# Fitting a nanobody to a Bacillales general stress protein

A methionine in a loop of the target lay at the heart of this site, touched by all three CDR loops of the starting nanobody. The target was a general stress protein from Bacillales, or possibly one domain of it.

Target sequence: MQRIKTGEEWGKIVKQSKDQPILLLKFSMTCISSISALNEFKALNTNLLKYLVIVQMERDVSNSIEKELGVKHESPQFLILLNGKGIWQATHYKIKRTLLAEAIHAYVN

Starting nanobody: QLQLVESGGGLVQAGGSMRLSCAASRNFPITSIGWHRQAPGKQRELVAKIVLGRPIYADSVKGRFTISRDNTKNTVYLQMNSLKVEDTAVYYCAAFDVSEIEFYWGQGTQVTVSS

The predicted pose of the binder on its target:
Amino acid sequence: MQRIKTGEEWGKIVKQSKDQPILLLKFSMTCISSISALNEFKALNTNLLKYLVIVQMERDVSNSIEKELGVKHESPQFLILLNGKGIWQATHYKIKRTLLAEAIHAYVN
Amino acid sequence: QLQLVESGGGLVQAGGSMRLSCAASRNFPITSIGWHRQAPGKQRELVAKIVLGRPIYADSVKGRFTISRDNTKNTVYLQMNSLKVEDTAVYYCAAFDVSEIEFYWGQGTQVTVSS
């Protein structure tokens, strides 16, 4: 699991999403449900690349995700990114490893 | 591993004051540190935290509680004034280590407010 710190890194990840689905968590240091979401995301067993955006530290990246993917900003927010599009999402307490695994299975096979 | 050690809890009369301390076992880039509490039969809730130097408070404690940090001692403080029976809980220190992408919790300190 790697952090996205810059718009340049975000741009590379969008390009990588043309070759494979990518997993993204937008996470907030001020929200207690983000603690639970981070733990579920870290525990998720997958071969897909996992990326993290810390909203308070990488605000420009968080804004780019909302604008470029056409998704309403939420935190915590899990996204499956494919071909530069957010093809599935879960937010807040819905970020559970079982639901995330089911979504990955549906879209990644 | 980062260890967080709370101190300063105990018994206090309603309307009284108490100061909690949380000492971190080592220096590290702390991006979020503060206090949560858990009353019997309830879920753990935010009390106050400092995120990137900015204090944030739960509505239930605004104006009564003050969070501060002593950067020279790796210590965060919670000054609790005008205490109410509803403030009775175990108070937990919590910090986010951005380098490890991990939350750390103290073992908690009991605060009991008697009428």

The target's Met29 was surrounded by binder residues Thr31, Ser32, Val51, Leu52 and Phe96, while binder Lys49 hydrogen-bonded to its backbone. CDR3 covered a nonpolar patch formed by the target's Phe27, Ile35, Leu38, Leu52 and Ile54, and also reached its Arg3 and Lys42.

All structures and outcomes here were computed predictions, judged at the interface rather than measured. Each candidate was built on and compared with the best design so far, called the template.

## F28I

Predicted binding was essentially unchanged when isoleucine replaced Phe28 in CDR1. Neither side chain made steady contact with the target, and the starting design remained the template.

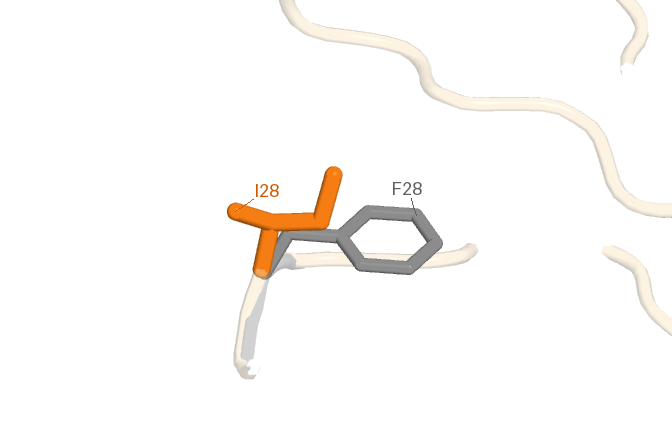
The F28I edit, with the old side chain gray and the new one orange; target residues, blue in close-ups, are too distant to appear here. Only one of the repeated predictions is pictured each time, with dashes for its possible hydrogen bonds; the discussion ignores those that don't recur across predictions.

## S32A

The calculation favored alanine in place of Ser32 in CDR1. Both residues rested against the target's Met29, so the gain probably came from removing a polar hydroxyl beside a greasy side chain. This candidate became the template.

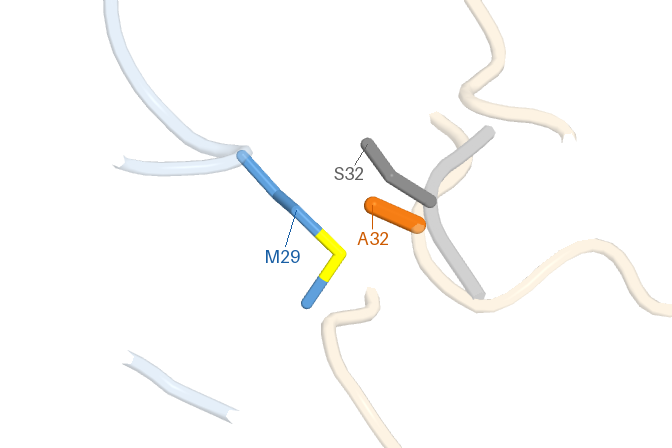
S32A beside the target's Met29.

## F103Y

Adding a hydroxyl to Phe103 in CDR3 left predicted binding about the same. Tyrosine kept contact with the target's Phe27 and Ile35, but exchanged packing against Met29 and Leu38 for a hydrogen bond to the Met29 backbone. Gain and loss may have cancelled, and phenylalanine stayed.

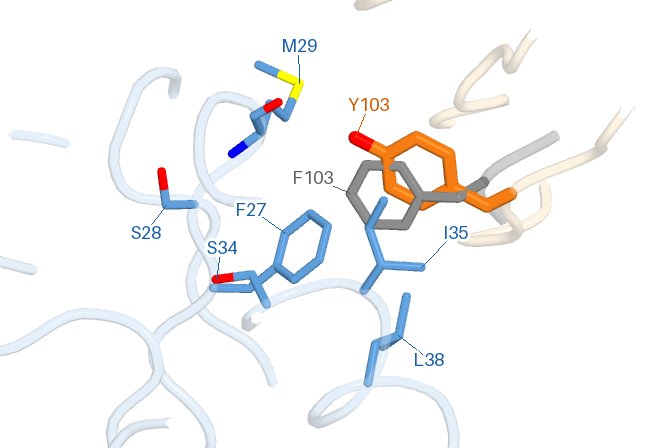
F103Y among target residues including Phe27, Met29, Ile35 and Leu38.

## T31G

Glycine in place of Thr31 in CDR1 made no appreciable difference to predicted binding. Threonine had leaned on the target's Met29 and Met57, whereas glycine only grazed Met29, suggesting that this packing contributed little. The template kept threonine.

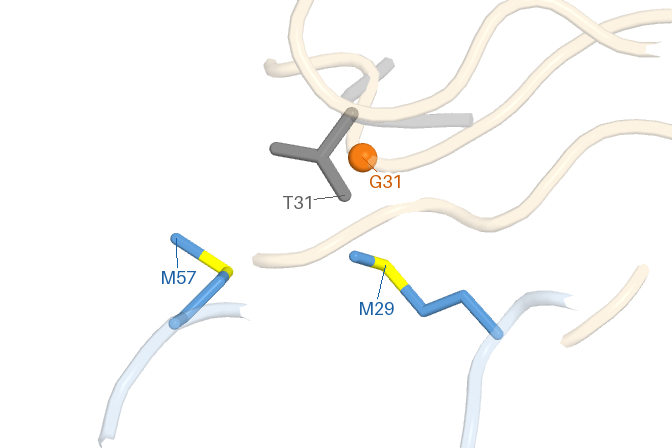
T31G with the target's Met29 and Met57.

## A32V

With valine replacing Ala32, the candidate was expected to be a much weaker binder. Valine still met the target's Met29, but binder Leu52 lost the target's Gln56 and Met57, while binder Lys49 gained packing and a backbone hydrogen bond at target Thr30. The branched side chain probably crowded a small space and shifted its neighbors. Alanine stayed.

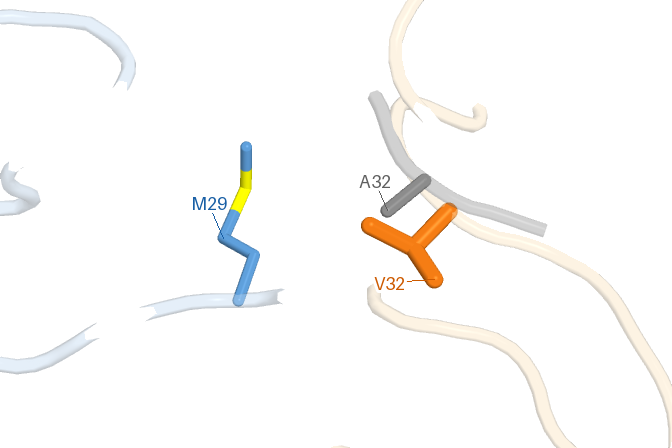
A32V next to the target's Met29.

## L52T

Predicted binding improved when Leu52 in CDR2 became threonine. Leucine had lain against the target's Met29, Gln56 and Met57, while threonine merely brushed the two methionines. Elsewhere, binder Lys49, Ile101 and Trp105 gained packing against target Thr30, Lys42 and Ile32, respectively. A shorter side chain may have let the whole nanobody settle better. The template now carried S32A/L52T.

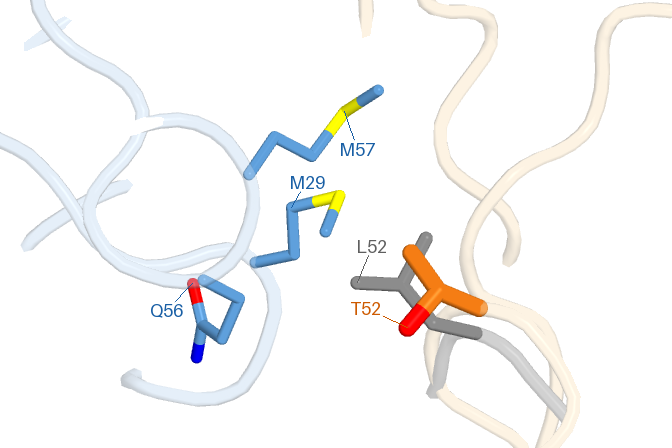
L52T with the target's Met29, Gln56 and Met57.

## F28I on the S32A/L52T template

On this template, isoleucine at position 28 was disfavored by the calculation. It again made no steady contact, although binder Thr31 picked up target Met29 and binder Ile101 lost its packing against target Lys42. The effect was presumably indirect, perhaps through the shape of CDR1, and Phe28 was retained.

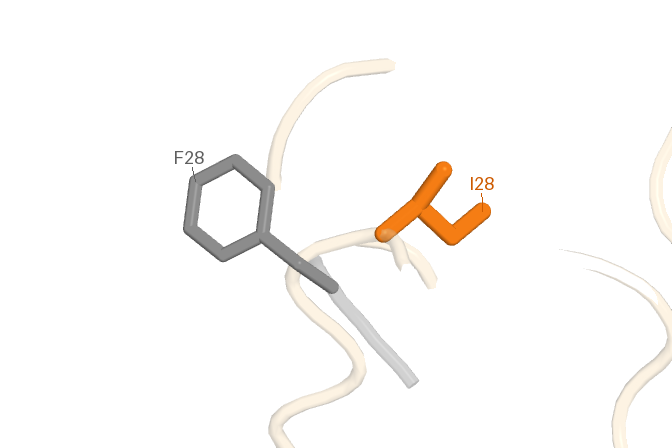
F28I, with no target residue near enough to show.

## E100K

Reversing the charge of Glu100 in CDR3 reduced predicted binding. Both side chains only skimmed the target's Lys42, but charges act at a distance, so a loose attraction may have turned into repulsion. Glutamate stayed.

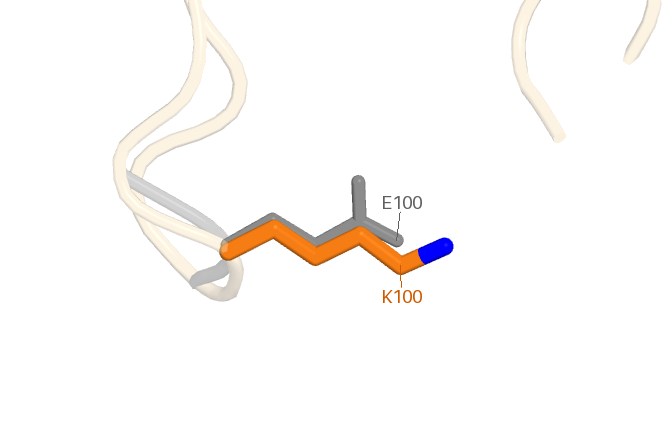
E100K, with no target residue within drawing range.

## E102Q

Neutralizing Glu102 in CDR3 as glutamine left predicted binding effectively unchanged. Its salt bridge with the target's Lys42 became a hydrogen bond, which apparently served about as well. The template was not updated.

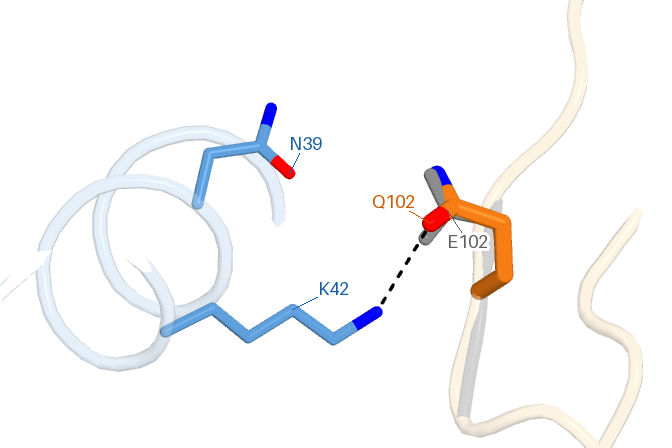
E102Q with the target's Asn39 and Lys42.

## S99R/E102Q

Pairing arginine at CDR3 position 99 with glutamine at 102 was neither favored nor disfavored by the calculation. Position 99 had no steady target contact before or after, and Gln102 again replaced the salt bridge to target Lys42 with a hydrogen bond. The pair was not adopted.

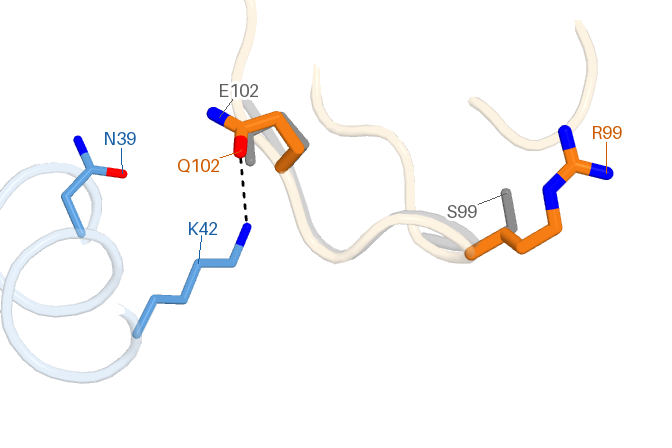
S99R/E102Q with the target's Asn39 and Lys42.

## T31L

Leucine in place of Thr31 sharply reduced predicted binding. It reached the target's Met29 as well as Met57, but binder Val98 lost Met57 and binder Lys49 lost target Thr30. Since glycine had been tolerated earlier, excess bulk was the likely problem. Threonine stayed.

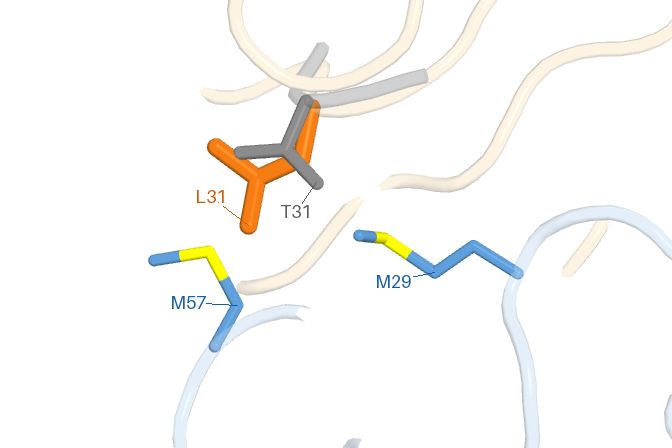
T31L beside the target's Met29 and Met57.

## I56T

The calculation strongly disfavored threonine in place of Ile56 in CDR2. Contact with the target's Thr30 disappeared, as did the hydrogen bond from binder Lys49 to the Met29 backbone. Binder Ile101 also lost packing against target Arg3 and Lys42. A polar group here may have unsettled CDR2 and changed how the nanobody sat, and the edit was dropped.

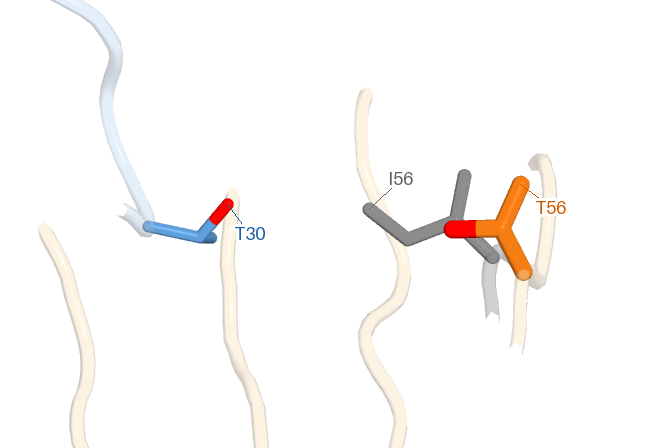
I56T near the target's Thr30.

## I56L

Leucine at the same position was expected to give a weaker binder. It preserved contact with target Thr30, and binder Thr31 gained target Met29, but binder Ile101 again lost packing against Arg3 and Lys42. Nonpolar character alone seemed insufficient, so the position of the branch may have mattered. The template kept isoleucine.

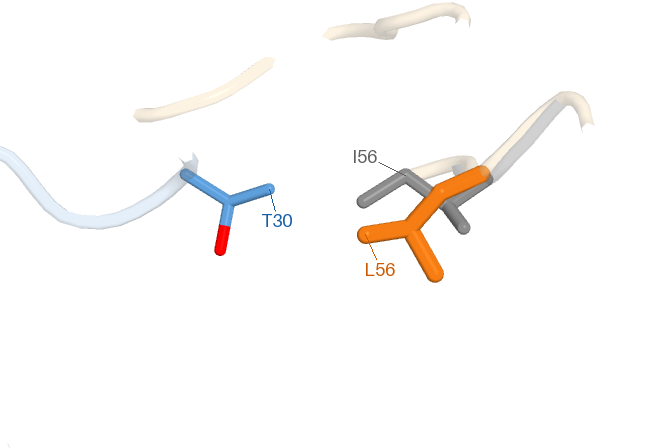
I56L near the target's Thr30.

## V98W

Predicted binding was greatly reduced by tryptophan in place of Val98 in CDR3. Valine had nestled against the target's Arg3 and Met57, whereas this candidate could not be placed reliably. The large ring may not have fitted, though no dependable contacts were available to show it. Valine stayed.

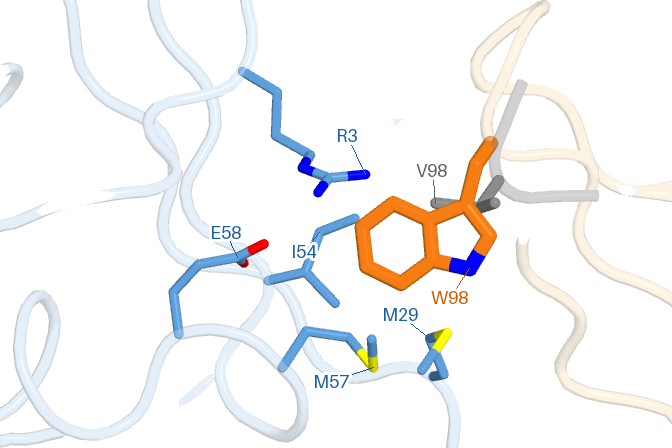
V98W with target residues including Arg3, Met29, Ile54 and Met57.

## I101Q

Glutamine in place of Ile101 in CDR3 was heavily disfavored by the calculation. Isoleucine had contacted the target's Arg3, Leu38, Lys42 and Leu52, and its backbone had hydrogen-bonded to Lys42. The edited complex had no trustworthy geometry, but a polar amide would plausibly suit these leucines and aliphatic stems poorly. Isoleucine was retained.

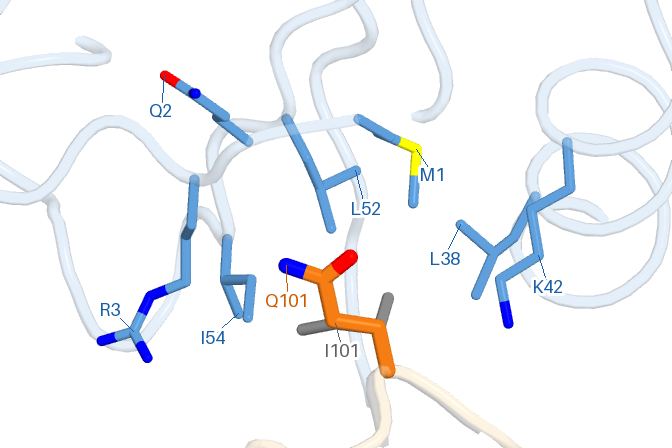
I101Q with target residues including Arg3, Leu38, Lys42 and Leu52.

## K49T

Shortening Lys49 in CDR2 to threonine reduced predicted binding. The residue still touched target Thr30 but lost the hydrogen bond to the Met29 backbone, probably for lack of reach. Binder Ile56, Ile101 and Phe103 also lost packing against target Thr30, Lys42 and Leu38, respectively, although binder Thr31 gained Met29 and Ile101 gained Met1. Lysine stayed.

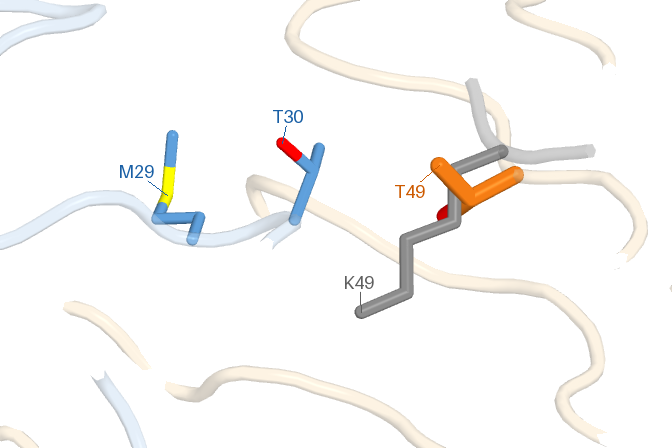
K49T with the target's Met29 and Thr30.

## I56V/E102Q

With valine at 56 and glutamine at 102, the candidate was expected to be a stronger binder. Val56 gave up steady contact with target Thr30, and Gln102 traded the salt bridge to target Lys42 for a hydrogen bond, so the contacts did not explain the gain. E102Q alone had been neutral on this template, which pointed to valine or the combination, but I56V was never tried alone. Both edits entered the template.

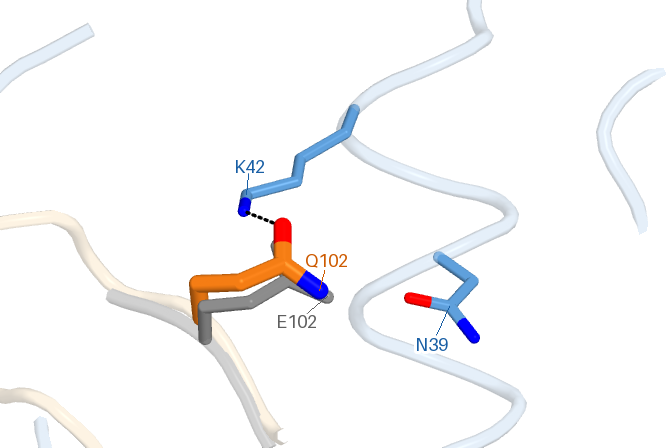
The E102Q edit of this pair, with the target's Asn39 and Lys42.

## F103E

Predicted binding was reduced when glutamate replaced Phe103. The ring had spanned the target's Phe27, Met29, Ile35 and Leu38, and glutamate kept only Ile35. Binder Ile101 also gained target Met1 while losing its packing against Lys42. A carboxylate was probably a poor cover for this nonpolar patch, and phenylalanine stayed.

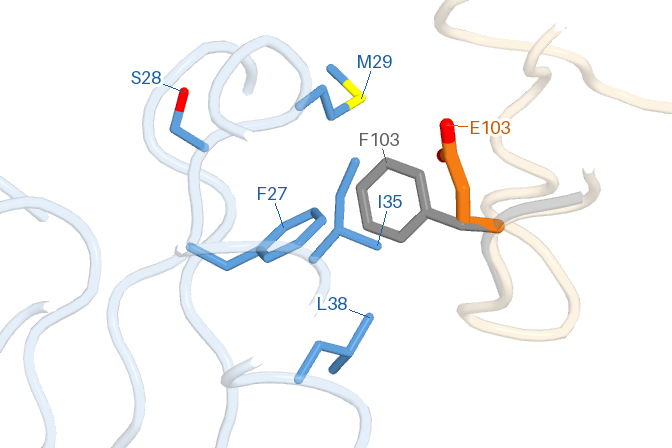
F103E among target residues including Phe27, Met29, Ile35 and Leu38.

## S99R

Arginine in place of Ser99, now as a single edit, left predicted binding much as it was. Neither residue engaged the target steadily, and the template kept serine.

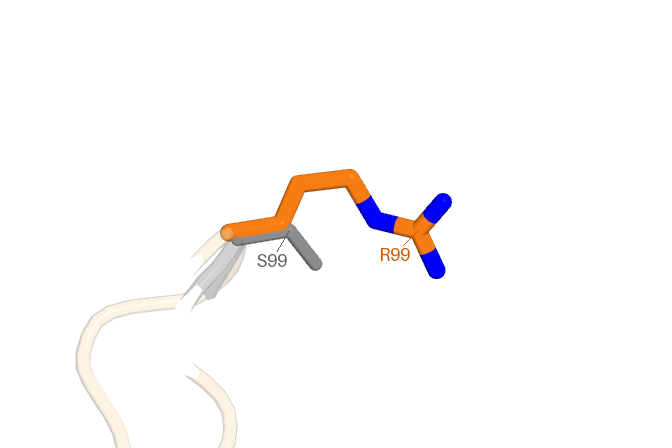
S99R, with no target residue close enough to draw.

## The design carrying S32A/L52T/I56V/E102Q

The best design carried these four edits. It had a confidently modelled interface and was expected to be a much stronger binder than the starting nanobody.

Final sequence: QLQLVESGGGLVQAGGSMRLSCAASRNFPITAIGWHRQAPGKQRELVAKIVTGRPVYADSVKGRFTISRDNTKNTVYLQMNSLKVEDTAVYYCAAFDVSEIQFYWGQGTQVTVSS

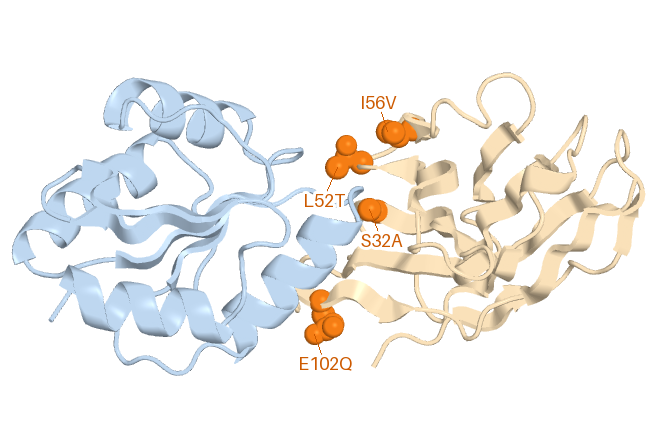
The final complex, with the target pale blue, the binder pale orange and the side chains that differ from the start as orange spheres.

## What this target wanted from a binder

The predictions favored a nonpolar CDR3 surface: compact Val98 against the target's Arg3 and Met57, aliphatic Ile101 against its Leu38 and Leu52, and an aromatic ring at 103 over its Phe27 and Ile35. Binder Phe96 and Trp105 extended that surface but were never edited. Near the target's Lys42, the calculation accepted glutamate or glutamine at binder position 102 and preferred glutamate to lysine at 100.

Around the target's Met29, the predictions favored small binder side chains, with alanine at 32, threonine at 52 and threonine or glycine at 31, alongside a long Lys49 that reached the target backbone. Position 56 appeared to need a nonpolar, beta-branched residue, either isoleucine or valine, the latter tested only with Gln102.

The changes to avoid, by these predictions, were added bulk at 31, 32 or 98, a polar side chain at 56 or 101, and a negative charge at 103. Even Phe28, which made no steady contact, was best left in place.